Engineer: The target is a thioredoxin domain-containing protein from Maricaulis: MIRGVRIAAWIAVVGLAGTIGWRYFLVDHAPPPTPLPNLEMTELAGRQAFDPAAIDGPWLLNVWGSWCAPCHAEHPVLMALRSEGIAIYGLNWRDSADDANQFLDDLGDPFHAVMQDRDNLSVIALGVVGAPETLVILDGQILARWPGPLTADALRQTIYPAIDRALRD

The starting binder is a nanobody: EVQLVESGGGVVQPGGSLRLSCAASGFTFSKSVMSWVRQAPGKGPEWVSWIFRGGALKFYADSVKGRFTISRDNSKNTLYLQMNSLRPEDTALYYCATDGEDLEDVLSSSQGTLVTVSS

Here is the predicted structure of the unmutated complex.
């Protein structure tokens, strides 16, 4: 194995055919938690608002936009996660209220609540460079994140282990 | 103590169907993600399918998509795998697993159920 395999790339290695469990990286595993920054957000007309500091228990933050084709592709996964009882909050990015609401009306609303990013400030604070991205949060800490659409690999390798640990503890 | 008991394996012809069951005890089944893993002769273990706690979210390996259906009955602590359009390459020992286990632990924790697809 090339020593140059980066920690970021190593998540894909763990998912290889489901055969390599994390024993392969006994010294490497999920990144340590980082603080959730203050998010500059505005309300999305017609949807419930939220305050990250007021959310109890583990939750997902999903950065999305109606303009985002991969966001359309992942939407059924978000709907199913919500139906599984996972708290999901939306950060709508670079979108009009009308287009955002039409998207949710057409595809269903998987979110407990939705806010809009203000002037790119929240996505910059999060270090998000593209939609979608999903972050797992508990007690003001980012436990895990997955840039790009939620796939089976994303859930198995990254999102679900973080949710599951948080819900059991 | 966690116990997972697989059943329903057997010998079938290509194109046939089988339904596997996994009886679970010793943990809160309804709060666990469950999966099926298989190991074919002379090969390493392979994830087959995955189902979340409520049963609404399901995933499949590409090799079985469209042919296999995972399901669960939380009232009976039972996991199922409906296998249709079986192929010879589906011949394997099948195991169920709960979340938090790696593949080596899965293989050591139960005997599995054998599925043989041959004429």
């Amino acid at each position: 194995m090339i020593r140059g395999v980066r920690i970021a790339a190593w998540i894909a290695v763990v998912g290889l055919a489901g055969t390599i469990g994390w024993r392969y990286f006994l010294v490497d595993h999920a990144p340590p938690p980082t603080p959730l920054p203050n998010l500059e957000m505005t309300e999305l007309a017609g949807r419930q608002a939220f305050d990250p500091a007021a959310i109890d228990g583990p939750w997902l933050l999903n950065v999305w936009g109606s303009w985002c084709a991969p966001c359309h592709a992942e939407h059924p996964v978000l709907m199913a996660l919500r139906s599984e009882g996972i708290a999901i909050y939306g950060l709508n990015w670079r979108d009009s209220a009308d287009d955002a609401n039409q998207f949710l009306d057409d595809l269903g609303d998987p979110f407990h609540a939705v806010m809009q990013d203000r002037d790119n400030l929240s996505v910059i604070a999060l270090g998000v460079v593209g939609a979608p991205e999903t972050l797992v949060i508990l007690d003001g800490q980012i436990l895990a994140r997955w840039p790009g659409p939620l796939t089976a690999d994303a859930l198995r390798q990254t999102i679900y282990p973080a949710i599951d640990r948080a819900l059991r503890d | 103590e966690v116990q997972l008991v697989e059943s329903g394996g057997g010998v079938v012809q290509p194109g046939g169907s089988l339904r596997l069951s996994c009886a679970a005890s010793g943990f809160t089944f309804s709060k666990s993600v469950m999966s099926w893993v298989r190991q074919a002769p002379g090969k390493g273990p392979e994830w087959v399918s995955w189902i979340f706690r409520g049963g609404a979210l399901k995933f499949y390996a590409d090799s079985v998509k469209g042919r296999f259906t995972i399901s669960r009955d939380n009232s009976k602590n039972t996991l199922y795998l409906q296998m249709n359009s079986l192929r010879p390459e589906d011949t394997a020992l099948y195991y169920c697993a709960t979340d938090g286990e790696d593949l080596e632990d899965v293989l050591s924790s139960s005997q599995g159920t054998l599925v043989t697809v041959s004429s």

What is the site like?

Analyst: It is mostly helical, drawn from target stretches V77 to I86 and A152 to R168, and mixes hydrophobic and charged side chains. Numbering runs sequentially along each chain, without an antibody scheme. All structures and binding effects here are predicted, not measured.

Engineer: Say whether G55Q, F59R and D99K together raise the nanobody's binding.

Analyst: The starting design has no reliable placement, so its contacts are unknown. They don't; they lower predicted binding. The mutant cannot be placed either, which leaves the loss unexplained.

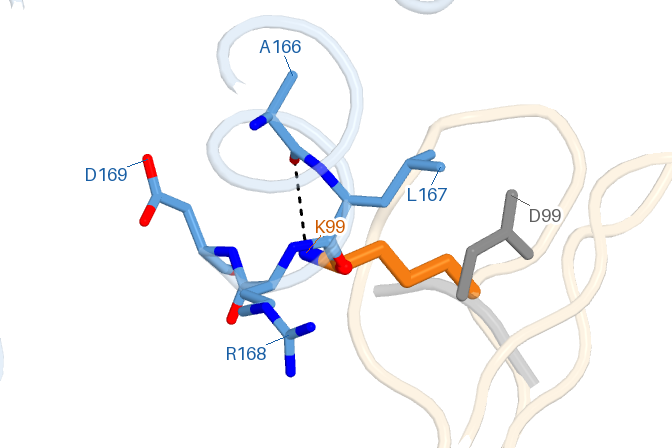
D99K near target residues A166 to D169, with the old side chain gray, the new one orange and the target's residues blue. These views use one predicted model apiece and draw its polar contacts as dashes; the text follows the consensus of the predictions, so the two can differ.

Engineer: Tell me whether the L57I mutant gains or loses affinity.

Analyst: Binder L57 has no known partners. The mutant loses predicted affinity. Isoleucine branches closer to the backbone, but there is no dependable structure to connect that with the result.

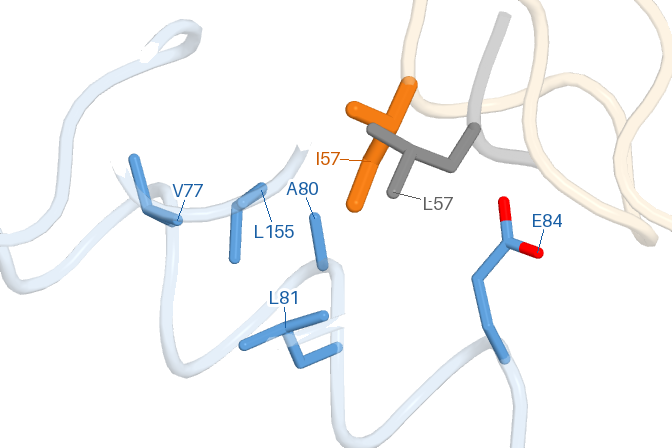
L57I beside target A80, L81, E84 and L155.

Engineer: Evaluate the effect of F52H, G55L and D102N on affinity.

Analyst: The original contacts are again unknown. Predicted affinity decreases, and the docking is too uncertain to say why. The starting design remains the current lead.

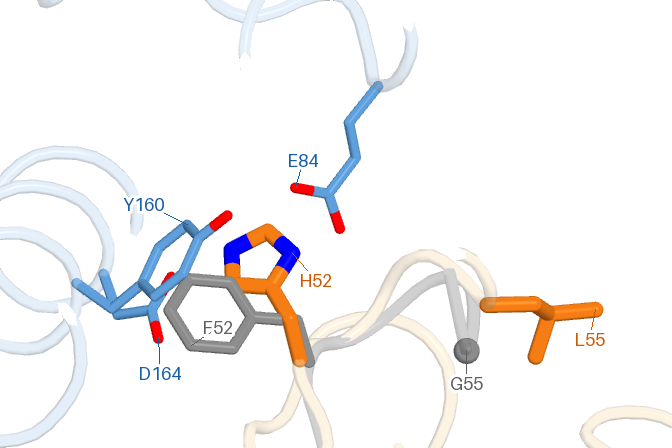
F52H and G55L with target E84, Y160 and D164.

Engineer: Say whether R53Y with G100N raises binding.

Analyst: Neither old residue has assignable contacts. The pair does raise predicted binding, and this mutant becomes the current lead. It has a defined placement: binder Y53 rests against target I86 and Y160 and makes a backbone hydrogen bond to target E84, while binder N100 meets target R168. An aromatic ring plausibly suits that hydrophobic patch better than arginine, though either change could be responsible.

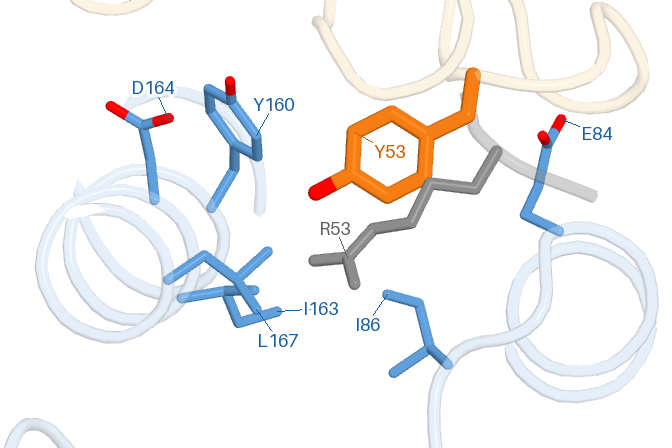
R53Y among target E84, I86, Y160 and L167.

Engineer: Does a mutant with F52N, G54L and E104R gain or lose affinity?

Analyst: Binder F52 nestles among target L81, E84, I86 and Y160. Binder G54 has a backbone hydrogen bond to that glutamate, and binder E104 has no consistent partner. The mutant loses much of its predicted affinity. Its placement becomes uncertain, possibly because small, polar asparagine cannot fill the ring's space, although the other changes may contribute.

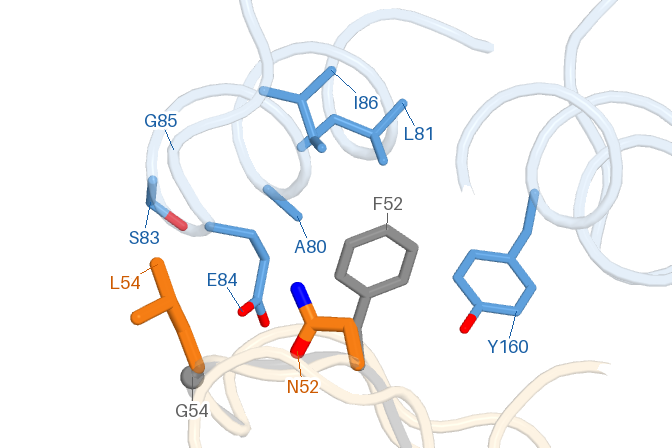
F52N and G54L near target L81, E84, I86 and Y160.

Engineer: Evaluate Y53D with G55P.

Analyst: Both old residues make backbone hydrogen bonds to target E84, and the tyrosine also covers target I86 and Y160. Predicted affinity decreases sharply, with no credible docking. Either change could explain it: aspartate brings negative charge near a glutamate, and proline has no backbone NH to donate.

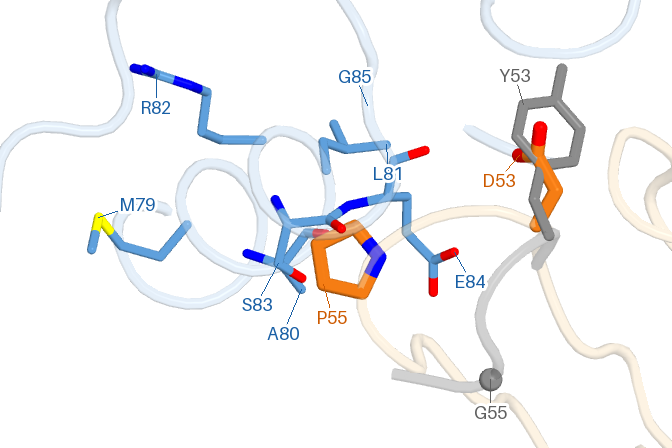
Y53D and G55P alongside target residues M79 to G85.

Engineer: Say whether V33A raises binding.

Analyst: Binder V33 leans on target Y160. The change doesn't raise predicted binding; it lowers it, and the binder no longer settles in one place. In this background, trimming two methyl groups may remove useful support for the target's ring.

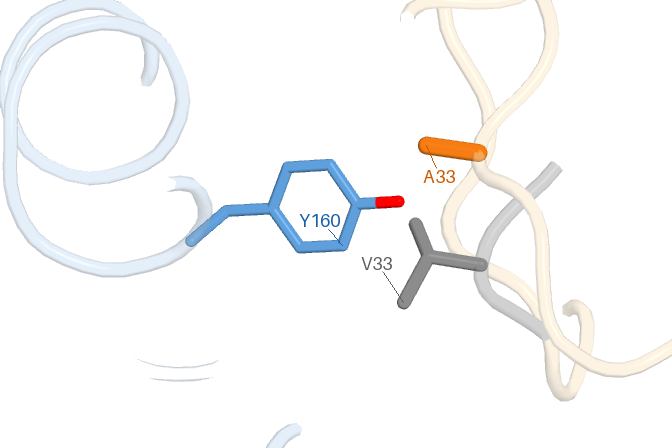
V33A next to target Y160.

Engineer: Tell me whether the Y53N, G54S and L107Y mutant gains or loses affinity.

Analyst: Binder Y53 and G54 hold target E84 through backbone bonds, the ring lies on target I86 and Y160, and binder L107 makes no lasting contact. It loses heavily in predicted affinity. No new contacts can be trusted, but lost aromatic packing is a reasonable suspect.

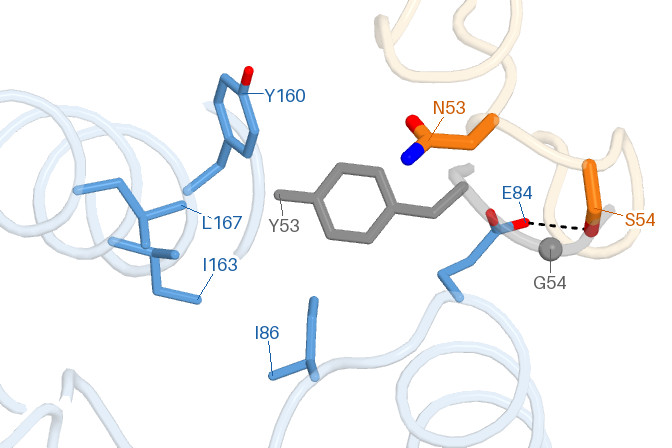
Y53N and G54S with target E84, I86 and Y160.

Engineer: Evaluate the combination of W50S, F52L and L57R.

Analyst: Binder W50 lies against target L155 and R156, and binder F52 against target L81, E84, I86 and Y160. Binder L57 touches target A80 and L81, with a backbone bond to E84. Computed affinity decreases greatly, and the placement is lost. Removing two rings while putting a charge beside hydrophobic residues probably dismantles much of the packing.

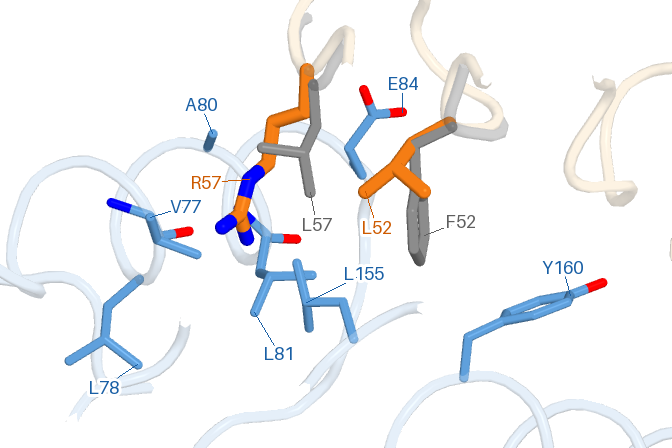
L57R and F52L near target A80, L81, L155 and Y160.

Engineer: Say whether F52Y with Y53I raises binding.

Analyst: Both existing rings contact target I86 and Y160, and the phenylalanine also reaches target L81 and E84. It doesn't; predicted binding falls, without a reliable docking. The added hydroxyl may fit poorly, or branched isoleucine may be a poor substitute for a flat ring.

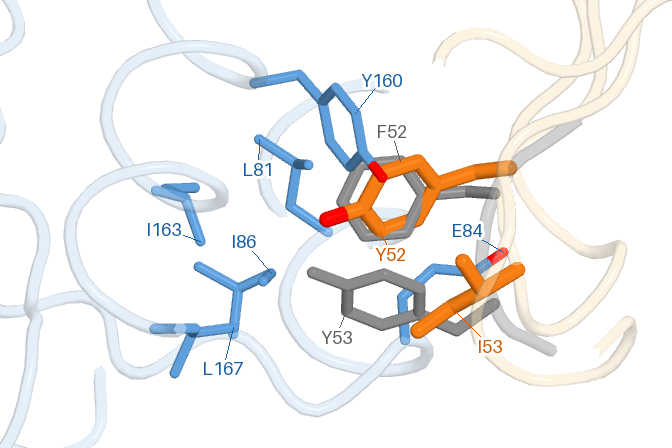
F52Y and Y53I among target L81, E84, I86 and Y160.

Engineer: Does Y53I with F59D and L103I gain or lose affinity?

Analyst: Besides binder Y53's contacts with target E84, I86 and Y160, binder F59 covers target A152 and L155, and binder L103 touches target W22, outside the main site. The mutant loses predicted affinity and has no clear placement. Aspartate seems ill suited to a nonpolar patch, but its effect is not isolated. The current lead still carries only R53Y and G100N.

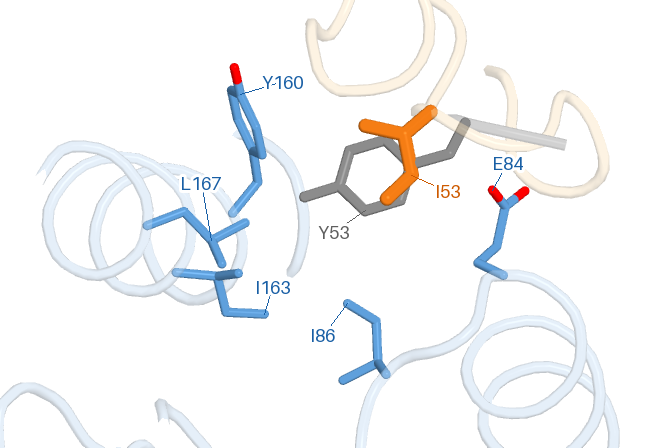
Y53I beside target E84, I86 and Y160.

Engineer: Evaluate the effect of K31S, V33A and G54K.

Analyst: Binder K31 has no regular partner, V33 touches target Y160, and binder G54 bonds through its backbone to target E84. Predicted affinity increases greatly, making this the current lead.

The binder shifts. Its A33 both touches target Y160 and forms a backbone hydrogen bond to it, while its K54 keeps the bond to target E84 and adds packing there. Binder S31 grazes target D164 and R168, and binder F59 picks up target T151. Since V33A alone is unfavorable, its effect seems to depend on its companions, perhaps allowing a closer backbone approach in this arrangement.

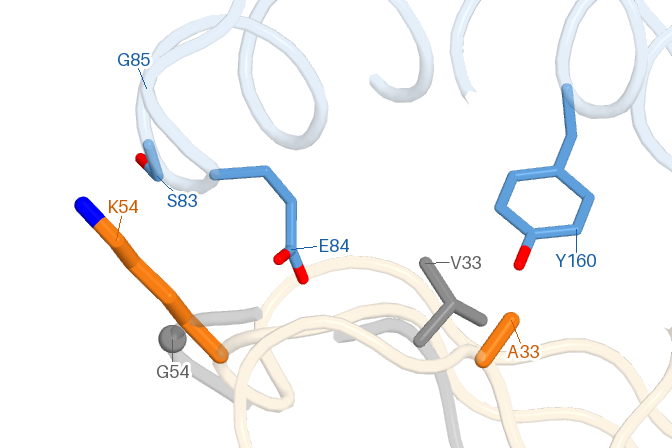
G54K and V33A with target S83, E84, G85 and Y160.

Engineer: Say whether Y53R with G55A raises binding.

Analyst: Binder Y53 now lies on target Y160 and L167, and both old residues have backbone bonds to target E84. It doesn't; it lowers predicted binding steeply. Those bonds survive, and the arginine adds one to the glutamate's backbone. However, the ring's packing disappears, the binder moves, and its N100 loses a hydrogen bond to target D164. The extra polar contact apparently cannot compensate, though alanine may share the blame.

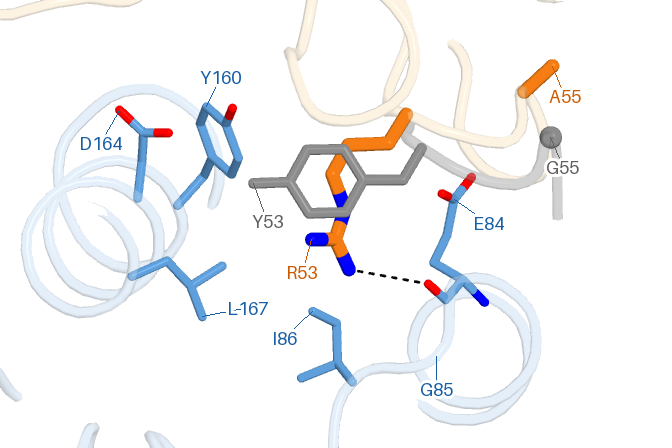
Y53R and G55A near target E84, Y160, D164 and L167.

Engineer: Tell me whether the S32Y, L57I and F59W mutant gains or loses affinity.

Analyst: Binder S32 hydrogen-bonds to target R168. Binder L57 contacts target A80, L81, E84 and L155, and binder F59 covers target T151, A152 and L155. It gains a great deal of predicted affinity and becomes the current lead.

With another shift, binder W59 spans target A152, D153 and R156 and hydrogen-bonds to the aspartate. Binder I57 keeps leucine's contacts and adds target A152, while binder Y32 only brushes target Y160 and D164. Binder Y53 regains target I86, although binder W47 leaves target R156 and binder N100 loses its bond to target D164. Tryptophan's broad ring and NH donor offer a plausible explanation, but the credit belongs to the group, especially as L57I alone is unfavorable in the starting design.

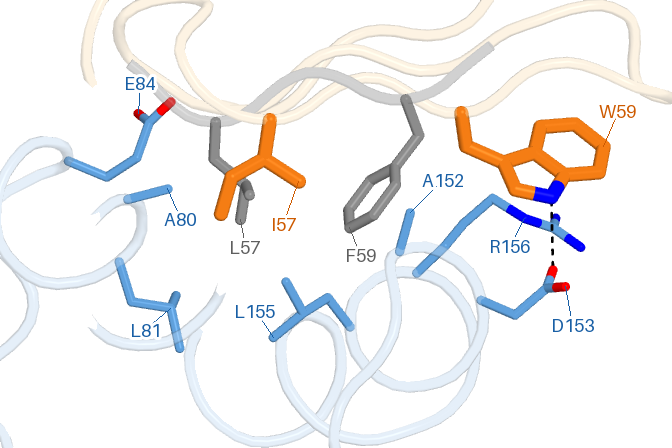
L57I and F59W among target A80, L81, A152, D153 and R156.

Engineer: Evaluate A33V with K54G.

Analyst: Binder A33 and K54 provide packing and backbone bonds to target Y160 and E84, respectively. Modelled affinity decreases sharply, and the docking becomes unreliable. Binder S31 is still present, so at least one of the two reverted residues appears important to the fit.

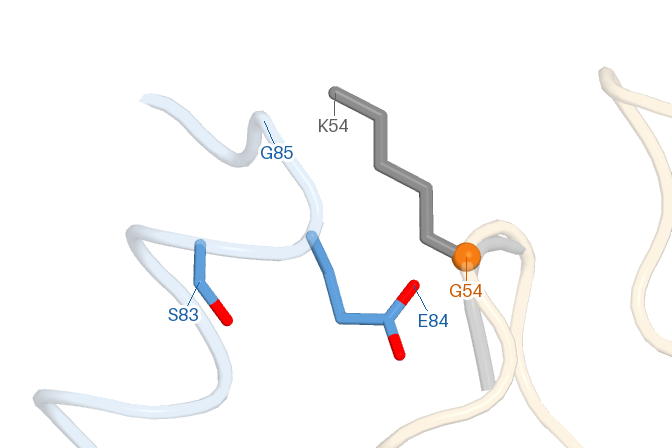
K54G beside target S83, E84 and G85.

Engineer: Say whether T98N raises binding.

Analyst: Binder T98 makes only glancing contact with target Y160. The change does raise predicted binding, and it joins the current lead. The asparagine has no stable target partner, but binder E101 gains a salt bridge to target R165. The benefit is probably indirect, through the shape of the binder's loop.

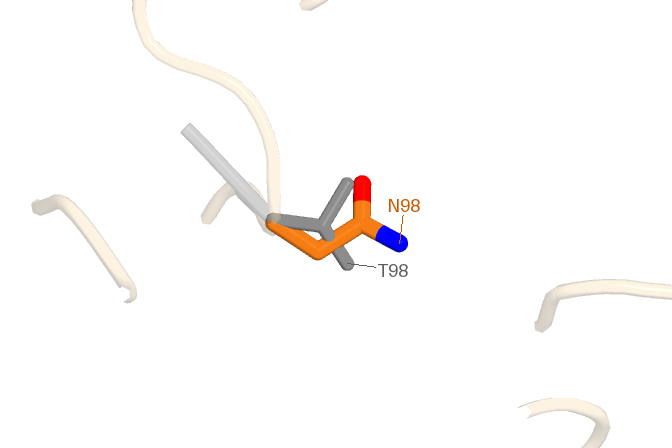
T98N, with no target residue close enough to be drawn.

Engineer: Does A33M with W50K gain or lose affinity?

Analyst: Binder A33 sits against target Y160 with a backbone bond, and binder W50 covers target L155, R156 and Y160. The predicted loss is large, leaving no trustworthy placement, so the current lead stands. Methionine may crowd the tyrosine, while lysine gives up a broad ring and puts positive charge near an arginine.

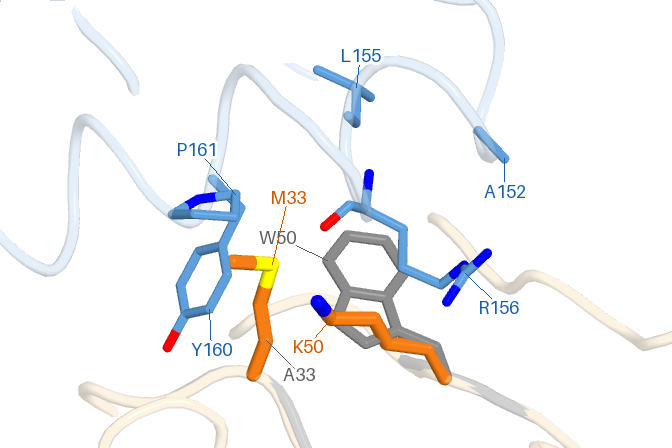
W50K and A33M near target L155, R156 and Y160.

Engineer: Which design is best overall?

Analyst: The one carrying K31S, S32Y, V33A, R53Y, G54K, L57I, F59W, T98N and G100N. Its modelled interface is confident, and its predicted binding is far better than the starting design's: EVQLVESGGGVVQPGGSLRLSCAASGFTFSSYAMSWVRQAPGKGPEWVSWIFYKGAIKWYADSVKGRFTISRDNSKNTLYLQMNSLRPEDTALYYCANDNEDLEDVLSSSQGTLVTVSS

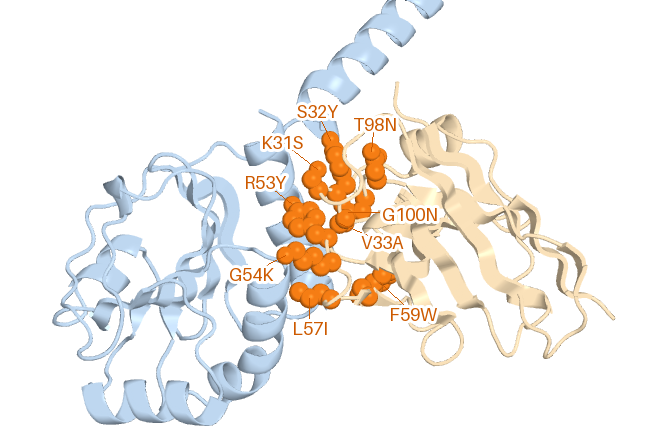
The whole final complex, with the target pale blue, the binder pale orange and side chains that differ from the start as orange spheres.

Engineer: What does this target want from a binder?

Analyst: The predictions favor an interface built around target E84 and Y160. Binder residues 53 to 57 surround the glutamate with backbone hydrogen bonds, while binder W50, F52 and Y53 put aromatic rings against the tyrosine and nearby target L81, I86 and L155. A small alanine at binder 33 is favored in company with lysine at 54.

Alongside that core, they favor hydrophobic binder I57 against target A80, L81 and L155, and binder W59 for packing and a hydrogen bond to target D153. The rim is polar: in the final model, binder S31 and Y32 hydrogen-bond to target R168, and binder E101 pairs with target R165.

The predictions argue against replacing the binder's rings at 50, 52 and 53, substituting its G55, enlarging its A33 in this arrangement, or placing charges at its positions 50, 57 and 59. Most of that evidence comes from combined changes, so each warning about a single position is an inference.